# Substitutions in a nanobody directed at 4a-hydroxytetrahydrobiopterin dehydratase

Target, 4a-hydroxytetrahydrobiopterin dehydratase from Chloroflexota: MSDVLLDHDQVRALLDEAGLTAWKVVENALERTFATEGWPTSLLLTNAIGYICEAAWHHADIHVSYNRVVVHLTTHSAGGITMKDVELARKIEEITMWRPAEGAALSGIQRPFVS

Starting binder, a 126-residue nanobody (VHH): QVQLVESGGGSVQAGGSLRLSCAASGNNVYDYRMGWFRQAPGKEREGVAALSRLLGNTYYADSVKGRFTVSLDNAKNTVYLQMNSLKPEDTALYYCAALRLASIKRKDKFEGYKYWGQGTQVTVSA

This is the structural model for those sequences.
């Protein structure tokens, strides 16, 4: 059931449902481009995404550049985008873009980081 | 294949609170969008609140933002609508509805629902 192929209108509606405004449909995949503050941040982000994908047992194509990480999610066995891709995209975004709340004990990073 | 039963309706004075419950059976609603709707006499049914547990977002009609809260107890397969600061214009028959996430085709959060409860009456007196 989760391997049911979604058409592009369904995918866009689901991205909106999940609040995934930085993700878009590119051909048969979901794409997210993260801007980073340099190579160490790009590697840290890639490792975090890799961990999430492994835990989910659904894997992304990840392109790492000096100041950018591009993630593609697709379900090869279905030939396109399924709910697996949408669910994983939400989890990736949730974890990578998490920041401490205003007024929390954690102050969070005070300089540009990942976007 | 989902049956929905609302409860918790009743009469309350303006400013009061009520909590509606929607018990789901036949299927777990973890991968559904759950919605609350209402219909006042002589008016069209309107969306009130929606929640998708799997995708994590909640949505509210402007008329209820800040006063109503939708939530889901996944273990009990039950959706709640906490209604605070009730007004006479909130008087309506309230419905619970469900739609599988994989069946969503449009961005409107109050469109396309397939499964409906029979409703519970909420009456708010001045």
């Amino acid at each position: 059931m989760s391997d049911v192929l979604l058409d592009h209108d369904q995918v866009r509606a689901l991205l909106d449902e999940a609040g995934l405004t930085a993700w878009k449909v590119v051909e048969n995949a979901l794409e997210r481009t993260f801007a980073t503050e340099g190579w160490p941040t790009s590697l840290l982000l890639t490792n975090a995404i890799g961990y999430i994908c492994e835990a989910a047992w659904h894997h992304a194509d990840i392109h790492v550049s000096y100041n950018r990480v591009v993630v593609h999610l697709t379900t090869h066995s279905a030939g396109g985008i399924t709910m697996k891709d949408v669910e994983l995209a939400r989890k990736i975004e949730e974890i990578t873009m998490w920041r401490p709340a205003e007024g929390a004990a954690l102050s969070g990073i005070q300089r540009p980081f990942v976007s | 294949q989902v049956q929905l039963v609302e409860s918790g309706g009743g009469s309350v004075q303006a400013g009061g609170s009520l909590r509606l419950s929607c018990a789901a059976s036949g299927n777990n609603v973890y991968d559904y969008r759950m919605g609350w709707f209402r219909q006042a006499p002589g008016k069209e049914r309107e969306g009130v609140a929606a929640l998708s547990r799997l995708l994590g977002n909640t949505y509210y009609a402007d008329s209820v933002k800040g006063r109503f809260t939708v939530s889901l107890d996944n273990a009990k397969n039950t959706v709640y609508l906490q209604m605070n600061s009730l007004k006479p214009e909130d008087t309506a028959l309230y419905y619970c509805a469900a739609l599988r996430l994989a069946s969503i085709k449009r961005k409107d959060k109050f469109e396309g629902y397939k499964y409906w409860g029979q409703g519970t009456q909420v009456t708010v007196s001045a």

The site was largely helical. On the target, acidic D16, E17 and E87 lay among nonpolar A13, L14, A18 and M83, polar Q10 and basic R90. Numbering is sequential along each chain, not by an antibody scheme.

In the starting complex, target E17 formed salt bridges with binder R33 (CDR1) and K109 (CDR3), and hydrogen bonds with binder S52, N57 and Y59 (CDR2). CDR2 also reached target A18, E87 and R90, while CDR3 lay along target Q10, A13, L14 and D16.

All structures and outcomes here were computed, not measured, and real binding may differ. Each candidate was made from, and compared with, the best design so far, termed the reference.

## 1. L54M

In our computational screen, L54M was predicted to strengthen binding. This CDR2 residue rested against target E87 as either leucine or methionine. Elsewhere, binder Y30 gained a hydrogen bond to target E87, and binder L101 gained contact with target M83. The flexible, unbranched methionine may have let neighbouring loops settle more closely. This candidate became the reference.

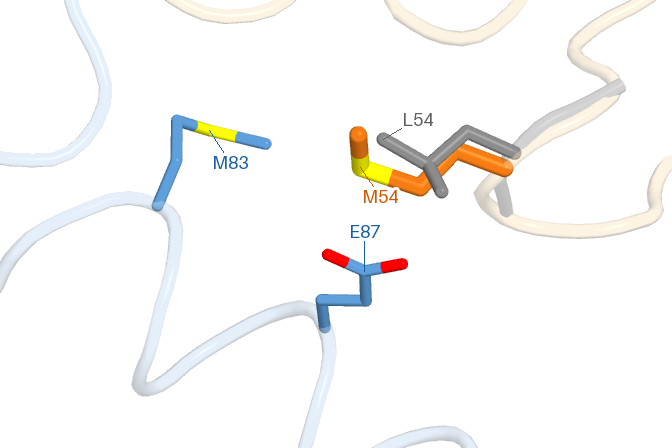
L54M beside target M83 and E87, with the old side chain in gray, the new one in orange and target residues in blue. Throughout, dashed lines are the polar contacts of just the one model drawn; some don't hold up in repeat predictions, and the text doesn't count them.

## 2. S52P/L101R

For S52P/L101R, the predicted effect on binding was strongly unfavorable. Binder S52 (CDR2) had contacted target E17, and binder L101 (CDR3) target M83. The candidate could not be placed reliably, so its contacts were unknown. Proline may have distorted CDR2, or charged arginine may have suited the nonpolar methionine poorly. Neither substitution was kept.

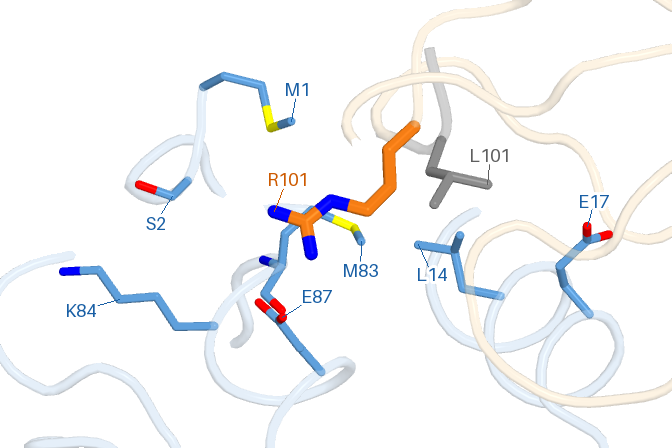
L101R, superimposed on the reference pose, near target L14, E17, M83 and E87.

## 3. M54L/L55P

Owing to M54L/L55P, the modelled complex weakened greatly, leaving no dependable binding orientation. In CDR2, M54 had contacted target E87, while L55 had lain against target E17, A18 and R90 and made a backbone hydrogen bond to that arginine. Leucine at binder position 54 had been accommodated at the start, so the likelier cause was proline, which restricts the backbone and offers less side chain for packing. The reference was retained.

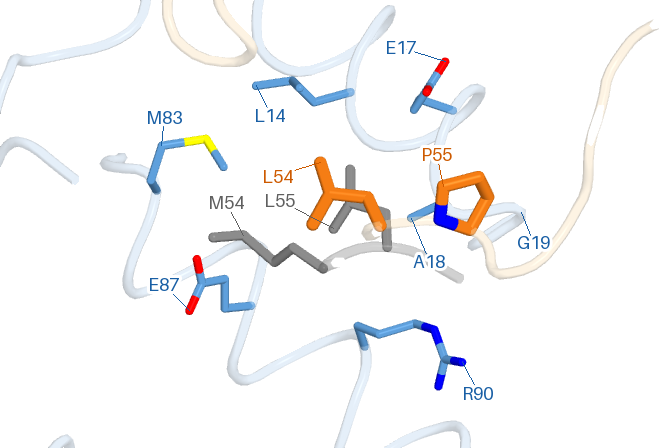
M54L and L55P with target E17, A18, E87 and R90.

## 4. I104H/R106V

In the screen, I104H/R106V was predicted to weaken binding severely. Within CDR3, I104 had packed against target L14, whereas R106 had only grazed target A13. No trustworthy arrangement emerged for the candidate. A polar histidine ring plausibly matched the target leucine less well than an aliphatic side chain, although the two substitutions were not separated. Both were discarded.

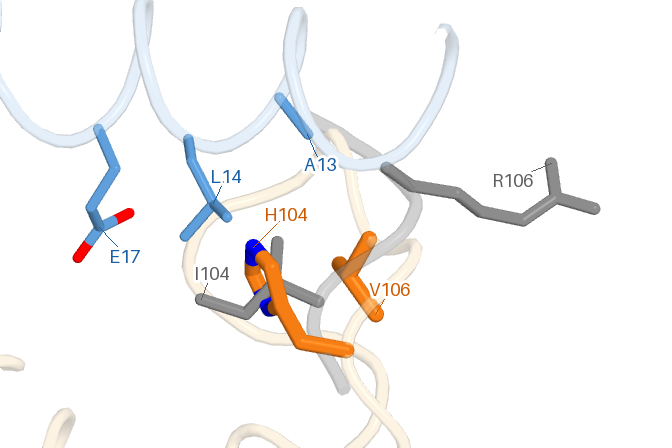
I104H and R106V, overlaid on the reference pose, with target A13, L14 and E17.

## 5. K105A/K109E

The computed effect of K105A/K109E was highly unfavorable for binding, and the nanobody's placement became uncertain. In CDR3, K105 had lain against target Q10, and K109 had formed salt bridges with target D16 and E17. Alanine would remove most of the first contact, and glutamate would bring negative charge toward two carboxylates. Either could have accounted for the loss, and the reference stood.

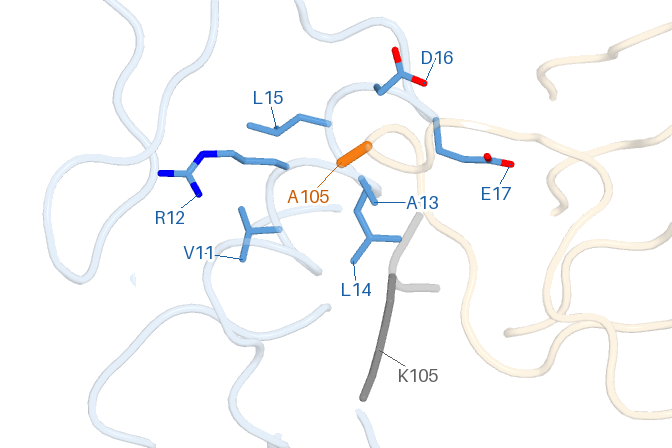
K105A, superimposed on the reference pose, with target residues V11 to E17.

## 6. N57G/R100K/K107F

With N57G/R100K/K107F, the predicted complex became much weaker and had no well-defined geometry. Binder N57 (CDR2) had hydrogen-bonded to the backbone of target E17 and touched target A18. In CDR3, R100 and K107 had contacted target M1 and D16, respectively. Glycine may have loosened CDR2, and phenylalanine may have been a poor neighbour for aspartate, but no single cause could be assigned. None was carried forward.

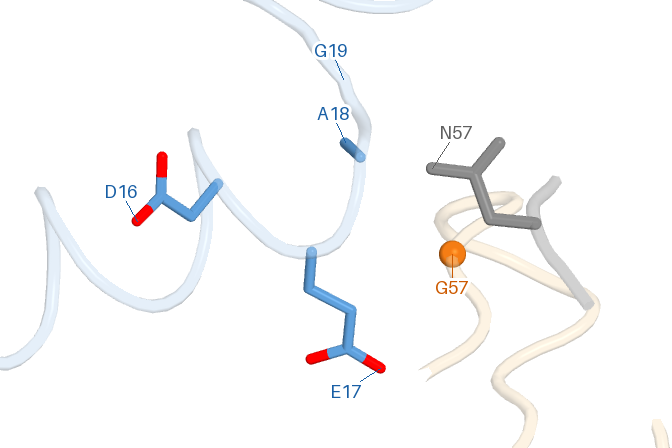
N57G beside target D16, E17, A18 and G19.

## 7. I104S

In our screen, I104S was predicted to weaken binding. This CDR3 position exchanged its packing against target L14 for a backbone hydrogen bond to target Q10. Binder S52 and N57 gained contacts with target E17, and binder L101 reached target L14. However, binder Y59 lost its hydrogen bond to the target E17 backbone, K107 its contact with target D16, and K109 its salt bridge to target E17. A nonpolar side chain here thus appeared to help seat the loop, and isoleucine was retained.

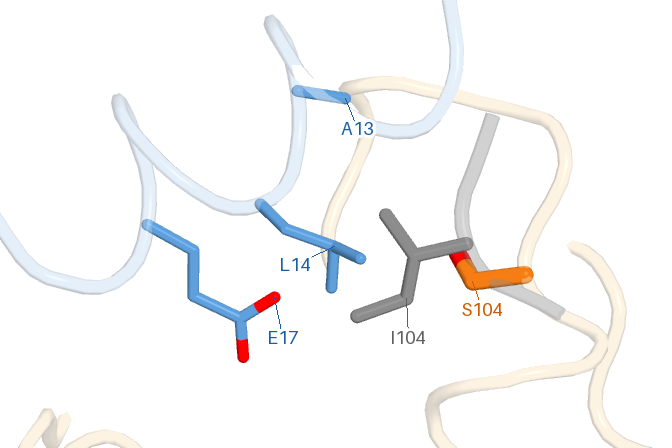
I104S with target A13, L14 and E17.

## 8. S103L/K105R

For S103L/K105R, the predicted effect on binding was favorable. In CDR3, R105 preserved the contact with target Q10 and added a salt bridge to target D7, perhaps through arginine's longer reach. Binder S103 had only brushed target Q10, and leucine found no consistent partner, making arginine the likelier, though unproven, contributor. Binder M54 also gained contact with target M83, and Y59 with target D16 and E17, while L55 lost its backbone hydrogen bond to target R90. Both substitutions entered the reference.

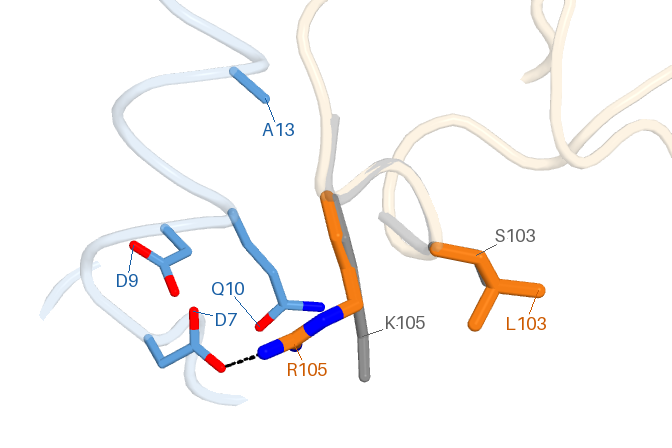
S103L and K105R near target D7, D9, Q10 and A13.

## 9. Y30N/R100K/L101M

Owing to Y30N/R100K/L101M, the modelled complex weakened sharply, and no reliable interface remained to inspect. Binder Y30 (CDR1) had hydrogen-bonded to target E87, while R100 and L101 (CDR3) had rested on target M1 and M83. Asparagine may have been too short to reach the glutamate, although the two milder CDR3 changes could also have disturbed packing. The candidate was set aside.

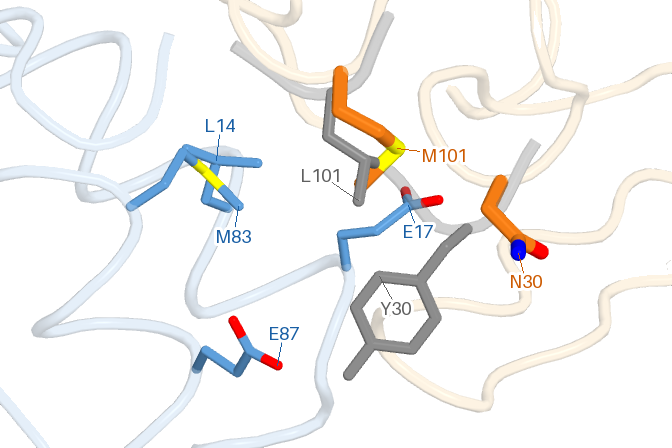
Y30N and L101M with target L14, E17, M83 and E87.

## 10. N57S/I104V/K107R

In the computational screen, N57S/I104V/K107R was predicted to strengthen binding. In CDR2, S57 kept the hydrogen bond to the target E17 backbone but gave up the contacts with target A18. In CDR3, V104 still met target L14, and R107 added a salt bridge to its packing against target D16. Binder L101 gained contact with target L14, whereas L55 lost target R90 and K109 lost its salt bridge to target E17. The new charge pair, with nonpolar packing preserved, may have outweighed these losses. All three were carried forward.

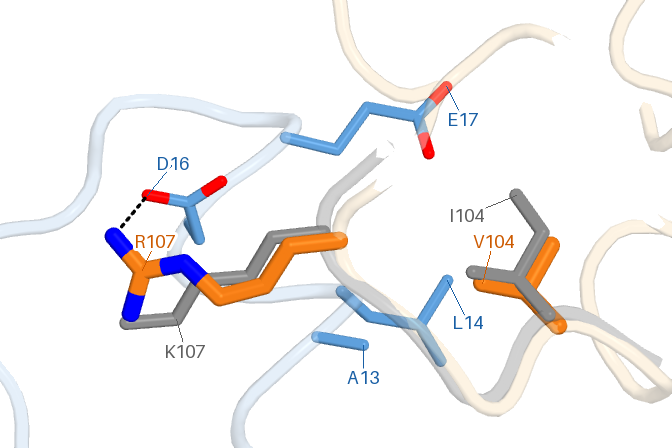
I104V and K107R beside target A13, L14, D16 and E17.

## 11. S52R/R100L/L103I

The expected effect of S52R/R100L/L103I was very unfavorable for binding. Binder S52 (CDR2), R100 and L103 (both CDR3) had made only marginal contact with target E17, M1 and Q10, respectively, and the candidate's position was unresolved. Lost contacts therefore explained little. A bulky arginine in place of serine may have crowded the residues around target E17. The reference was unchanged.

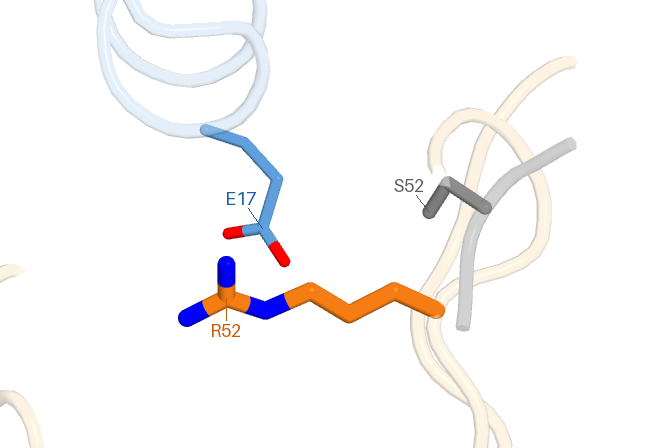
S52R with target E17.

## 12. L55D/R107M

With L55D/R107M, the computed complex was far weaker and lacked a credible binding mode. Binder L55 (CDR2) had covered target E17 and A18, and R107 (CDR3) had been paired with target D16. Adding a carboxylate and removing a positive charge both probably worked against this acidic stretch, in unknown proportions. Neither substitution was adopted.

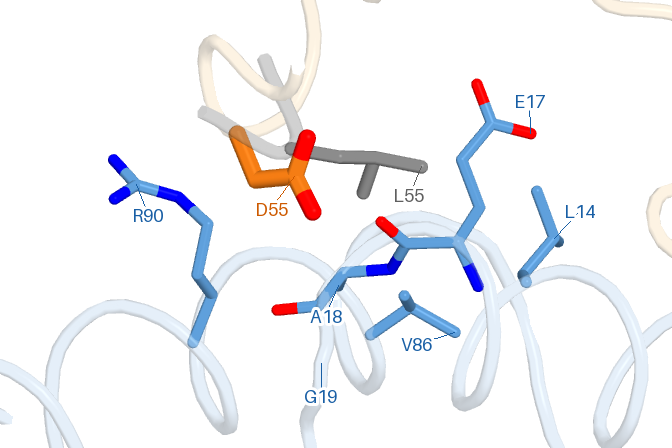
L55D, overlaid on the reference pose, near target L14, E17, A18 and R90.

## 13. D31N/R106S

In our screen, D31N/R106S was predicted to improve binding. Binder position 31 (CDR1) had no persistent target contact before or after, and position 106 (CDR3) stayed at the fringe of target A13. The hydrogen bond from binder S57 moved from the backbone of target E17 to its side chain, and binder Y59 lost its contacts with that residue. These changes did not clearly explain the gain. The candidate became the reference.

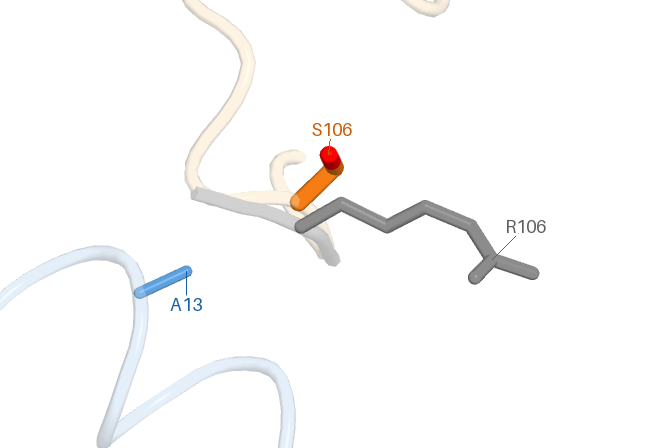
R106S beside target A13.

## 14. R105G

For R105G, the predicted effect on binding was strongly unfavorable. This CDR3 arginine had formed a salt bridge with target D7 and lain along target Q10, and without it the nanobody could not be positioned with confidence. Lysine had served earlier without that salt bridge, so lost packing or glycine's greater backbone freedom probably contributed as well. Arginine was kept.

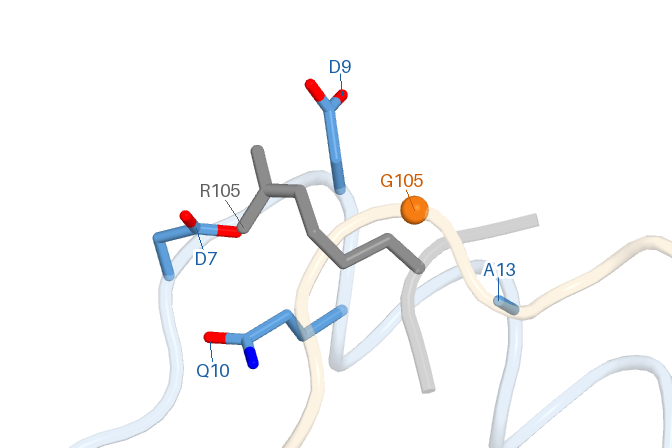
R105G, superimposed on the reference pose, with target D7, D9, Q10 and A13.

## 15. A102Y/E111V

After A102Y/E111V, the modelled complex remained about as strong as before. In CDR3, Y102 kept the backbone hydrogen bond to target Q10 and added packing against target V4 and M83, while position 111 had no lasting contact in either form. Binder R100 lost its contact with target M1, which may have offset the added packing. The reference was retained.

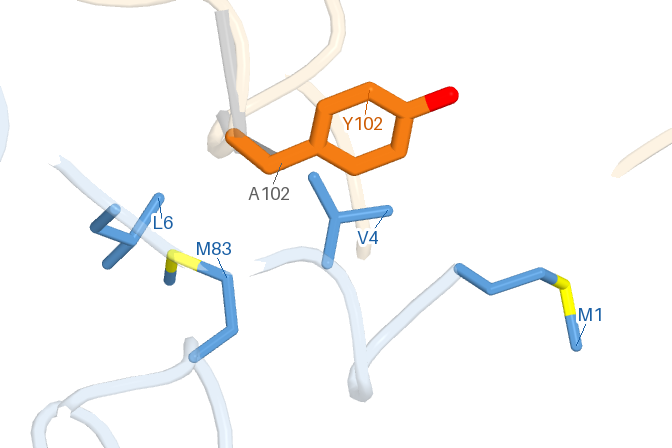
A102Y with target M1, V4, L6 and M83.

## 16. A102Y

In the screen, A102Y alone was predicted to leave binding essentially unchanged. The tyrosine again reached target V4 and M83, and binder R100 again parted from target M1. The hydrogen bond to target Q10 persisted, presumably because it depended only on the binder's backbone. The extra aromatic surface brought no evident net benefit and was not adopted.

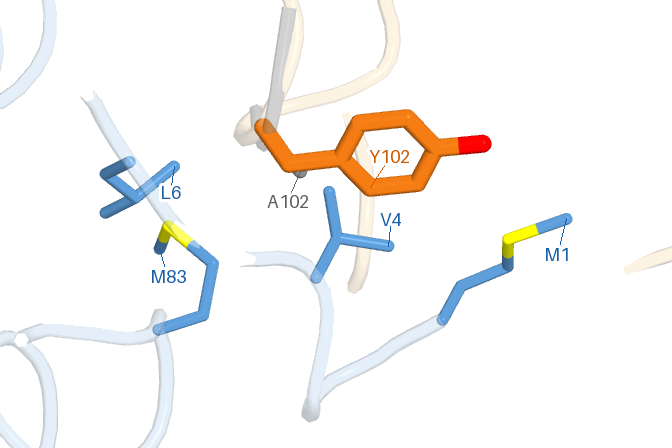
The single substitution A102Y near target M1, V4, L6 and M83.

## 17. A102Y/K109L

The computed effect of A102Y/K109L was approximately neutral for binding. Binder Y102 contacted target V4, M83 and Q10 as before. Further along CDR3, L109 still rested against target E17 but could not form lysine's salt bridge with target D16. Since A102Y alone had also been neutral, that salt bridge appeared dispensable in this background. The reference stood.

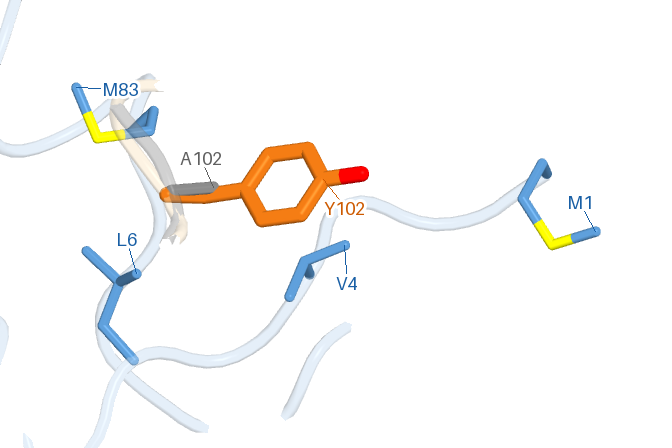
A102Y of the A102Y/K109L candidate, with target M1, V4, L6 and M83.

## Final design and preferences of the target

The best design was candidate 13, which carried D31N/L54M/N57S/S103L/I104V/K105R/R106S/K107R. It was predicted to bind far better than the starting nanobody, with a confidently modelled interface.

Final sequence: QVQLVESGGGSVQAGGSLRLSCAASGNNVYNYRMGWFRQAPGKEREGVAALSRMLGSTYYADSVKGRFTVSLDNAKNTVYLQMNSLKPEDTALYYCAALRLALVRSRDKFEGYKYWGQGTQVTVSA

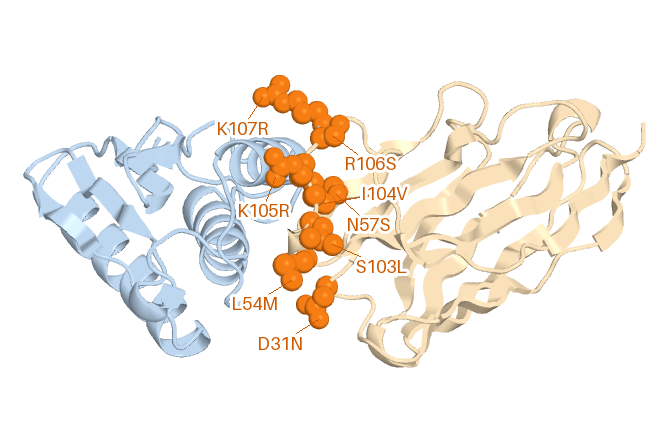
The final complex, with the target in pale blue, the binder in pale orange and side chains that differ from the start as orange spheres.

The predictions favored a binder that met the target's carboxylates with positive charges and hydrogen-bond donors. Binder R33 and S57 engaged target E17, R107 and K109 faced target D16, and Y30 bonded to target E87. The clearest side-chain requirement was at binder position 105, where a long basic residue lay along target Q10 and, as arginine, reached target D7.

They also favored nonpolar side chains among these polar contacts: isoleucine or valine at binder position 104 against target L14, methionine at 54 beside target E87, and the retained leucines at 55 and 101 against target A18 and M83. Binder position 102 accepted alanine or tyrosine, and 109 tolerated leucine alongside that tyrosine.

The predictions disfavored glycine at binder position 105 and serine at 104, each tested alone. On the less direct evidence of combined substitutions, they also argued against proline in CDR2, bulk at binder position 52, acidic residues at 55 or 109, and uncharged residues at 107.